Q: The target is a response regulator transcription factor from Chloroflexota.

Its sequence is: MIKILLIDDEPNVIQGWRMRLALEDDLAVVGDARDLETAPLLARATQPDVILLDLMLTGRNGADLIPHLFKAAPGCRIIVVSIYDNAGNRYLAMQAGAAAFVAKQESPEMLLTTIRAVMA

The starting minibinder is: DDDEIVSVLIELFKKNANKKGFLKALKKIKKRYSDDPELQELIERLIKTDSRKERADRLFEVVILLQARKD

A model of the two together, with the target as the first chain:
């Protein structure tokens, strides 16, 4: 069972991920957070295996969370998931230590493959 | 407004509700965005799918496309 924490400030995106991930027997969503302050607290409380991190949180760069998330859940893998897919954003995410970057516009199957790959 | 319709669609999907209410909500989005061919095509694929996983995938893609339109 792969434990997943969702970090995104759009409620419908969170509900959409919960809807899709619930269909996968090997995945469990253990929580969701919508801002920079609560996300590390929830990561510490839930100790997720994978964090799905939106790049834009309340108008701020979600990649700023990455060091705090590693501190809160040291064994986690972070996948940045964003509608803003460009070389600069991919570079910044990977430089901050993300295990992968997935465009939100991709089929959800791409993210599922990525989740399983980072856990392999 | 669009957020409310999307929320209803997700709830109808989760409840495994019959297709009639689901199609009504989809038709409202389809009419509202009649000049958006990308959204039109995605909704048509969503209407036609038999698979629950494919329906969830297409519905999530609608959610993302509408998020992108807001920005």
């Amino acid at each position: 069972m792969i434990k997943i924490l969702l970090i995104d400030d759009e409620p419908n995106v969170i509900q959409g991920w919960r809807m899709r991930l619930a269909l996968e027997d090997d995945l469990a969503v253990v929580g969701d957070a919508r801002d920079l302050e609560t996300a590390p607290l929830l990561a510490r409380a839930t100790q997720p295996d994978v964090i799905l991190l939106d790049l834009m949180l309340t108008g701020r760069n979600g990649a700023d969370l990455i060091p705090h998330l590693f501190k809160a859940a040291p064994g986690c893998r972070i996948i940045v998931v964003s509608i803003y897919d460009n070389a600069g954003n991919r570079y910044l995410a990977m430089q901050a230590g993300a295990a992968a970057f997935v465009a939100k516009q991709e089929s959800p199957e791409m993210l599922l493959t990525t989740i399983r790959a980072v856990m392999a | 407004d669009d957020d409310e319709i999307v929320s209803v669609l997700i709830e109808l999907f989760k409840k495994n509700a019959n297709k009639k209410g689901f199609l009504k909500a989809l038709k409202k989005i389809k009419k509202r965005y009649s000049d958006d061919p990308e959204l039109q095509e995605l909704i048509e694929r969503l209407i036609k799918t038999d698979s629950r996983k494919e329906r969830a995938d297409r519905l999530f893609e609608v959610v993302i496309l509408l998020q992108a339109r807001k920005d």

A: All structures and binding outcomes here are computed predictions, with no experimental measurements behind them.

Q: What does p.Asp3Glu/p.Phe13Leu do in the binder's first helix?

A: It is predicted to impair binding, so the starting design stays. Glu3 loses the backbone hydrogen bond that Asp3 makes with target Asn12 and remains near the like charge of target Glu10. Leu13, like phenylalanine, rests against target Met19. Either change could be responsible.

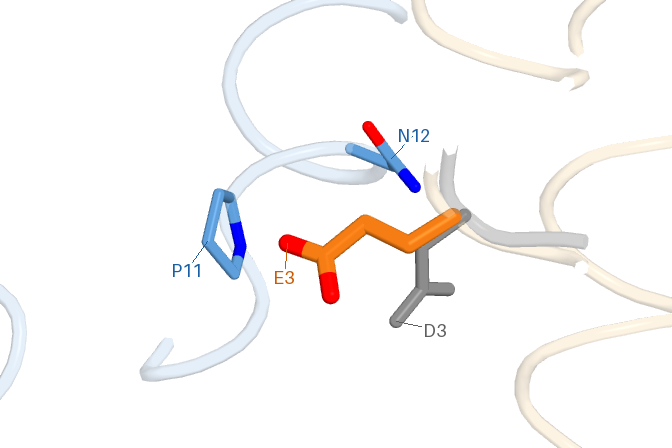
The p.Asp3Glu change beside target Pro11 and Asn12, with the old side chain gray, the new one orange and target residues blue. Dashes in these pictures mark polar contacts in a single prediction; the text counts only contacts that most of the models share.

Q: What about p.Asp3Asn/p.Pro37Ala?

A: Predicted binding is about the same, and neither change is kept. Neutral Asn3 removes the like-charge pairing with target Glu10 and adds a hydrogen bond to target Asn12, without evident net benefit. Binder position 37, in the third helix, has no lasting target contact with either side chain.

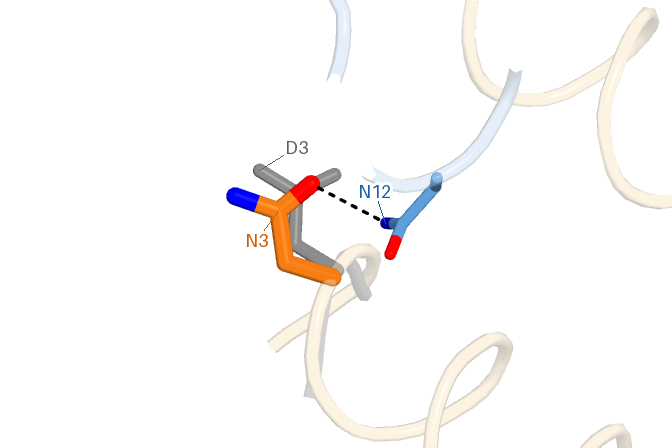
The p.Asp3Asn change beside target Asn12.

Q: How does p.Ala56Gly/p.Asp71Gln fare?

A: The modelled interaction gets stronger, making this mutant the best design so far. In the binder's fourth helix, Ala56 grazes target Met19, Arg20 and Leu23, while Gly56 grazes only Met19 and Arg20. At the binder's tail, Gln71 gives up aspartate's hydrogen bond to target Tyr84. Binder Phe13 now reaches target Leu23, so perhaps removing a methyl group lets the helices settle closer, but neither change is tested alone.

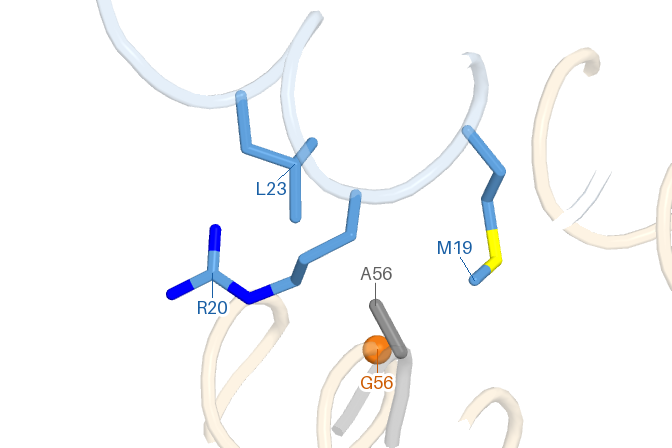
The p.Ala56Gly change with target Met19, Arg20 and Leu23.

Q: On that background, what does p.Ile10Arg do?

A: It is predicted to impair binding severely and is dropped. Arg10, in the first helix, keeps isoleucine's contacts with target Gln15 and Met19 and adds a hydrogen bond to Asn12, while binder Asp3 loses its backbone bond to that residue. A long, charged side chain probably suits the nonpolar surface around Met19 poorly.

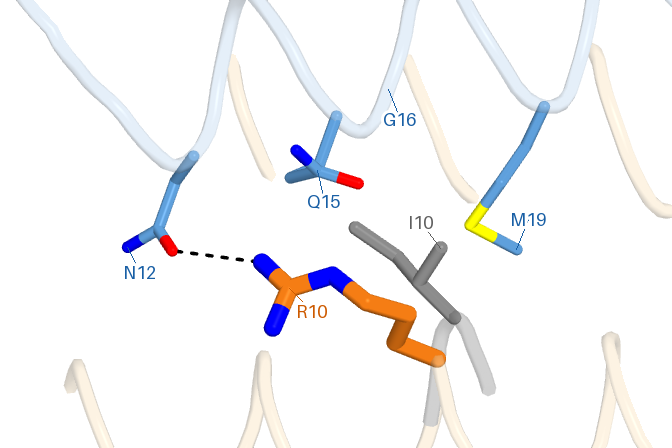
The p.Ile10Arg change with target Asn12, Gln15, Gly16 and Met19.

Q: And p.Leu59Val, in the fourth helix?

A: The modelled interaction gets weaker, so leucine stays. Both side chains touch target Met19, but binder Glu61 loses target Pro108, and binder Ile64 loses target Val13. Shorter, beta-branched valine may alter how the helix sits.

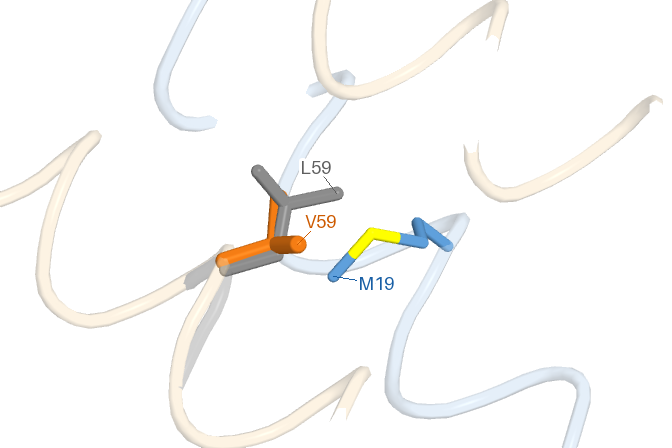
The p.Leu59Val change beside target Met19.

Q: What happens with p.Phe13Ile?

A: This mutant has a much weaker modelled interaction and is set aside. Phenylalanine spans target Met19 and Leu23, whereas isoleucine reaches only Met19. The ring's shape seems to fit this hydrophobic patch.

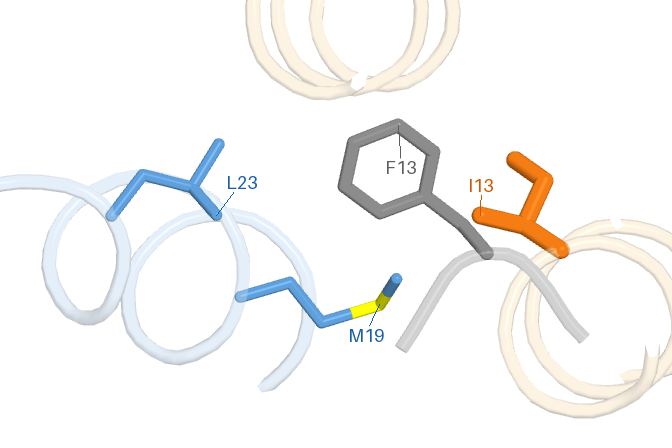
The p.Phe13Ile change with target Met19 and Leu23.

Q: How about p.Asp3Asn/p.Phe60Met?

A: Predicted binding hardly moves, so the best design so far stands. Asn3 keeps a hydrogen bond to target Asn12 but loses the backbone one. In the fourth helix, Met60 covers target Gly16, Trp17 and Pro108 just as phenylalanine does, suggesting that this site does not require a ring.

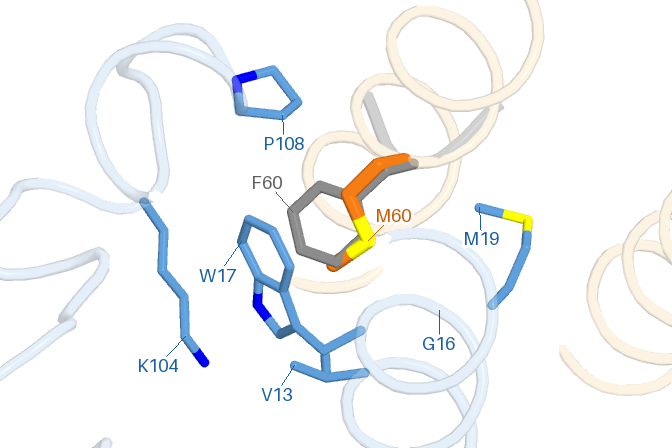
The p.Phe60Met change among target Val13, Gly16, Trp17, Met19, Lys104 and Pro108.

Q: What does p.Ile64Leu do?

A: It is predicted to impair binding and is not kept. Either residue at this fourth-helix position lies against target Val13 and Lys104, so the contacts do not explain the difference.

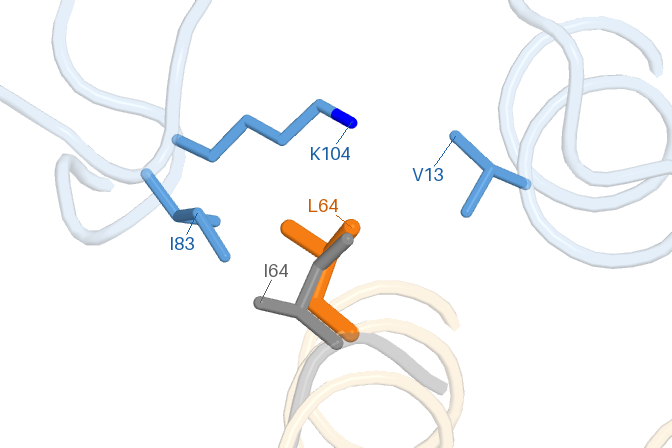
The p.Ile64Leu change with target Val13, Ile83 and Lys104.

Q: And p.Lys53Tyr/p.Leu59Ser?

A: The modelled interaction gets far weaker, and both changes are discarded. The mutant cannot be placed reliably, so its contacts are unknown. Tyrosine lacks the charge for binder Lys53's salt bridge to target Glu24, and small, polar serine is an unlikely substitute for leucine against target Met19. Either loss could matter.

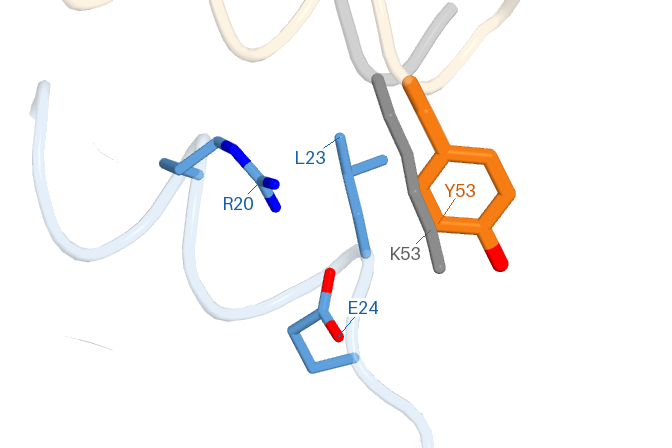
The p.Lys53Tyr change with target Arg20, Leu23 and Glu24.

Q: What comes of p.Phe60Leu?

A: The modelled interaction is essentially unchanged, and phenylalanine stays. Leu60 retains target Gly16, Trp17 and Pro108 and also touches Arg20. This site appears to accept several hydrophobic shapes.

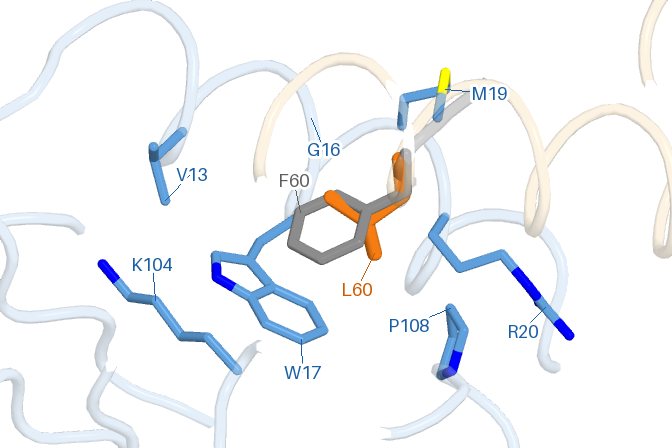
The p.Phe60Leu change among target residues including Gly16, Trp17, Arg20 and Pro108.

Q: How does p.Leu59Arg/p.Glu61Met fare?

A: It is predicted to impair binding greatly and is rejected. Beforehand, binder Leu59 meets target Met19 and binder Glu61 meets target Pro108; afterwards, there is no trustworthy pose to inspect. Putting a charge in leucine's nonpolar place is a plausible cause, though the pair does not isolate it.

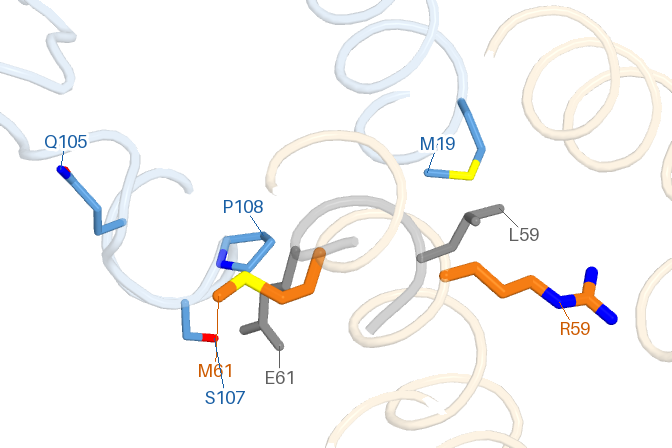
The p.Leu59Arg/p.Glu61Met mutant laid onto the earlier design's pose, with target Met19, Gln105, Ser107 and Pro108.

Q: What about p.Phe60Met/p.Glu61Pro?

A: A far weaker modelled interaction rules this mutant out. Its placement is too uncertain to say what becomes of the contacts with target Gly16, Trp17 and Pro108. Since Met60 is tolerated in an earlier pair, suspicion falls on proline, which lacks a backbone amide hydrogen and could disrupt the fourth helix.

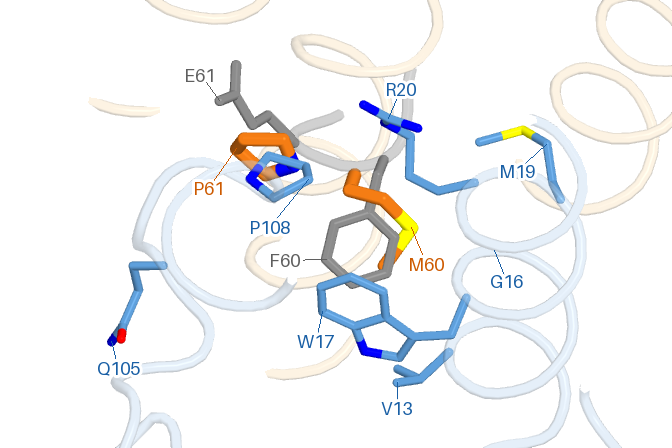
The p.Phe60Met/p.Glu61Pro changes among target residues including Gly16, Trp17, Gln105 and Pro108.

Q: And p.Asp57Asn/p.Gln67Ile?

A: Predicted binding stays level, and neither fourth-helix change is adopted. Asn57 trades a salt bridge with target Arg20 and a like-charge pairing with target Glu109 for hydrogen bonds to both. Ile67 leans on target Glu10, which glutamine only brushes, while binder Ile64 loses target Val13. Gains and losses may cancel.

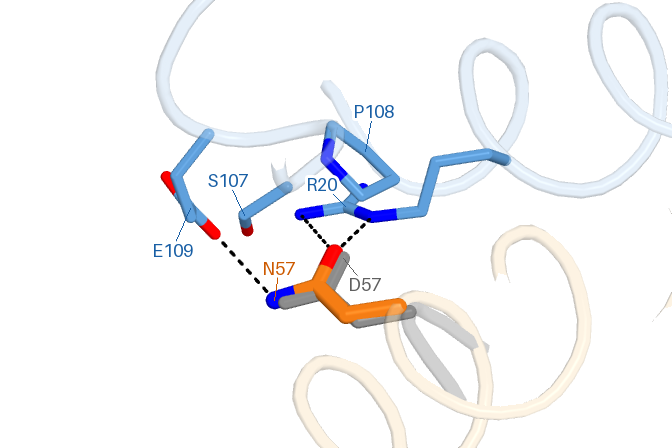
The p.Asp57Asn change with target Arg20, Ser107, Pro108 and Glu109.

Q: What does p.Phe13Trp do?

A: It is predicted to impair binding sharply, so Phe13 remains. Tryptophan still touches target Met19 and Leu23, but binder Ile10 loses Met19, and binder Glu61 and Ile64 lose target Pro108 and Val13, respectively. The larger ring may push the surrounding interface out of position.

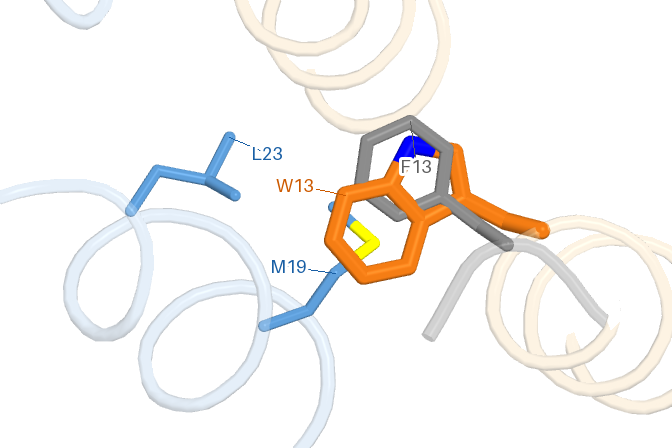
The p.Phe13Trp change with target Met19 and Leu23.

Q: How about p.Phe60Met/p.Leu65Ala?

A: This mutant is predicted to improve binding and becomes the best design so far. Met60 keeps target Gly16, Trp17 and Pro108 and adds Val13. Position 65, on the same binder helix, has no persistent target contact before or after. The earlier neutral pair containing Met60 hints that Ala65 contributes indirectly, but neither can be given sole credit.

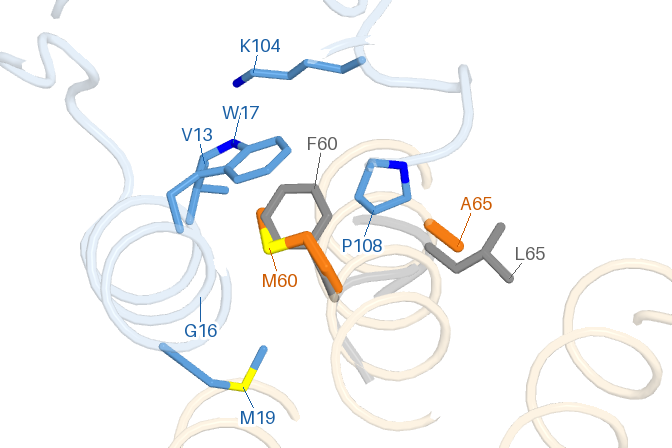
The p.Phe60Met/p.Leu65Ala changes with target Val13, Gly16, Trp17, Met19, Lys104 and Pro108.

Q: With those in place, what does p.Gln67Phe do?

A: The modelled interaction gets stronger, and the change is carried forward. Phe67 gives up glutamine's hydrogen bond to target Lys104, keeps Val13 and Ile83, and adds contact with Glu10. Binder Met60 and Val63 lose target Val13, and Val63 also loses Asn12. A broad ring probably covers this partly nonpolar patch well enough to outweigh those losses.

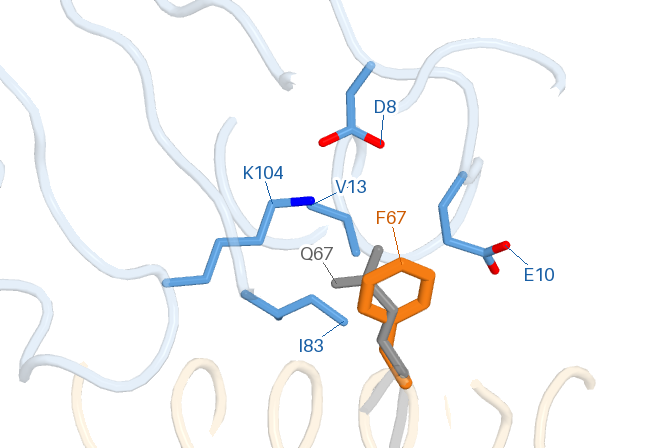
The p.Gln67Phe change with target Asp8, Glu10, Val13, Ile83 and Lys104.

Q: What happens with p.Ile10Met/p.Arg52Ile?

A: The pair is predicted to impair binding heavily and is dropped. Met10 keeps target Gln15 and Met19 and adds Gly16, while fourth-helix Ile52 touches target Leu23 as arginine does. Binder Asp3 swaps its backbone bond to target Asn12 for another hydrogen bond. These modest shifts do not explain so large a loss.

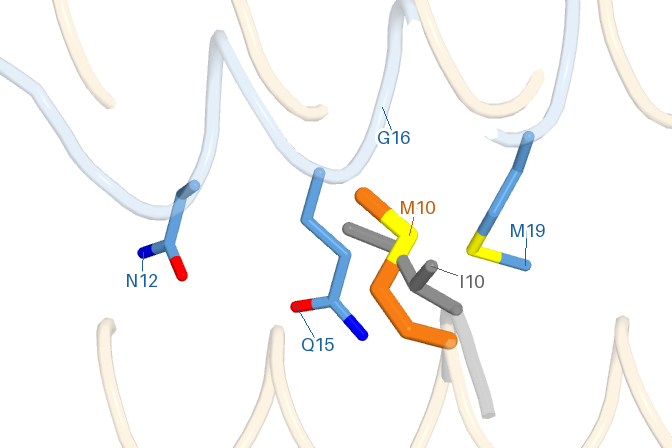
The p.Ile10Met change with target Asn12, Gln15, Gly16 and Met19.

Q: And p.Ile64Asp?

A: The modelled interaction gets much weaker, so isoleucine stays. The binder adopts a different pose, with Asp64 forming a salt bridge to target Arg44 instead of lying against Val13 and Lys104. Burying a carboxylate beside Val13 is probably too costly, even with a lysine nearby.

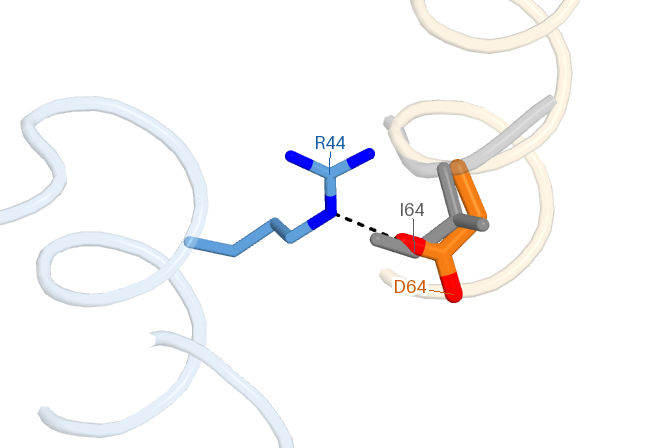
The p.Ile64Asp change beside target Arg44, with the old binder laid onto the new pose.

Q: How does p.Glu61Met/p.Ala68Ile fare?

A: Predicted binding is much the same, and the pair is not kept. Met61 still touches target Pro108 and removes the like charge near Glu109. Further along the fourth helix, Ile68 sits against target Ile83 and Gln105, where alanine only skims Ile83. Binder Gln71 loses its own contact with Ile83, which may offset those gains.

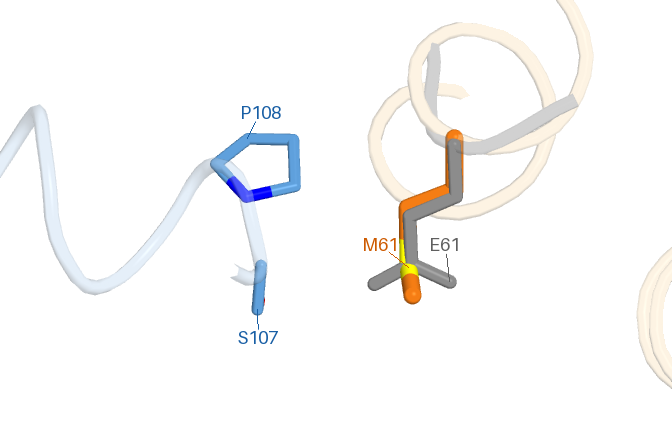
The p.Glu61Met change with target Ser107 and Pro108.

Q: Which design is best overall?

A: The one carrying p.Ala56Gly/p.Phe60Met/p.Leu65Ala/p.Gln67Phe/p.Asp71Gln. Its modelled interaction is far stronger than the starting design's, and its interface is predicted with confidence.

Its sequence is: DDDEIVSVLIELFKKNANKKGFLKALKKIKKRYSDDPELQELIERLIKTDSRKERGDRLMEVVIALFARKQ

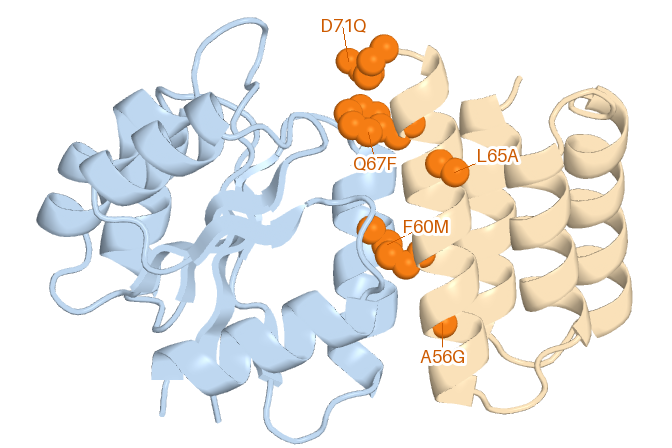
The whole final complex, with the target pale blue, the binder pale orange and side chains that differ from the start as orange spheres.

Q: What does this target want from a binder?

A: The predictions favor a closely fitted hydrophobic face built from the binder's first and fourth helices. Binder Ile10, Phe13 and Leu59 gather around target Met19, with Phe13 extending to Leu23. Position 60 accepts phenylalanine, leucine or methionine against target Gly16, Trp17 and Pro108. Position 64 prefers isoleucine against target Val13 and Lys104, and position 67 prefers phenylalanine to glutamine over Val13 and Ile83. Small residues at binder positions 56 and 65 are favored too, though only as parts of paired changes.

Around that face, binder Lys53, Asp57, Arg58 and Lys70 form salt bridges with target Glu24, Arg20, Glu109 and Glu10, respectively, though their individual worth is untested. The predictions argue against arginine at 10, aspartate at 64 and, less directly, polar residues at 59 or proline at 61. They also disfavor isoleucine or tryptophan at 13, valine at 59 and leucine at 64, where shape seems to matter as well as hydrophobicity.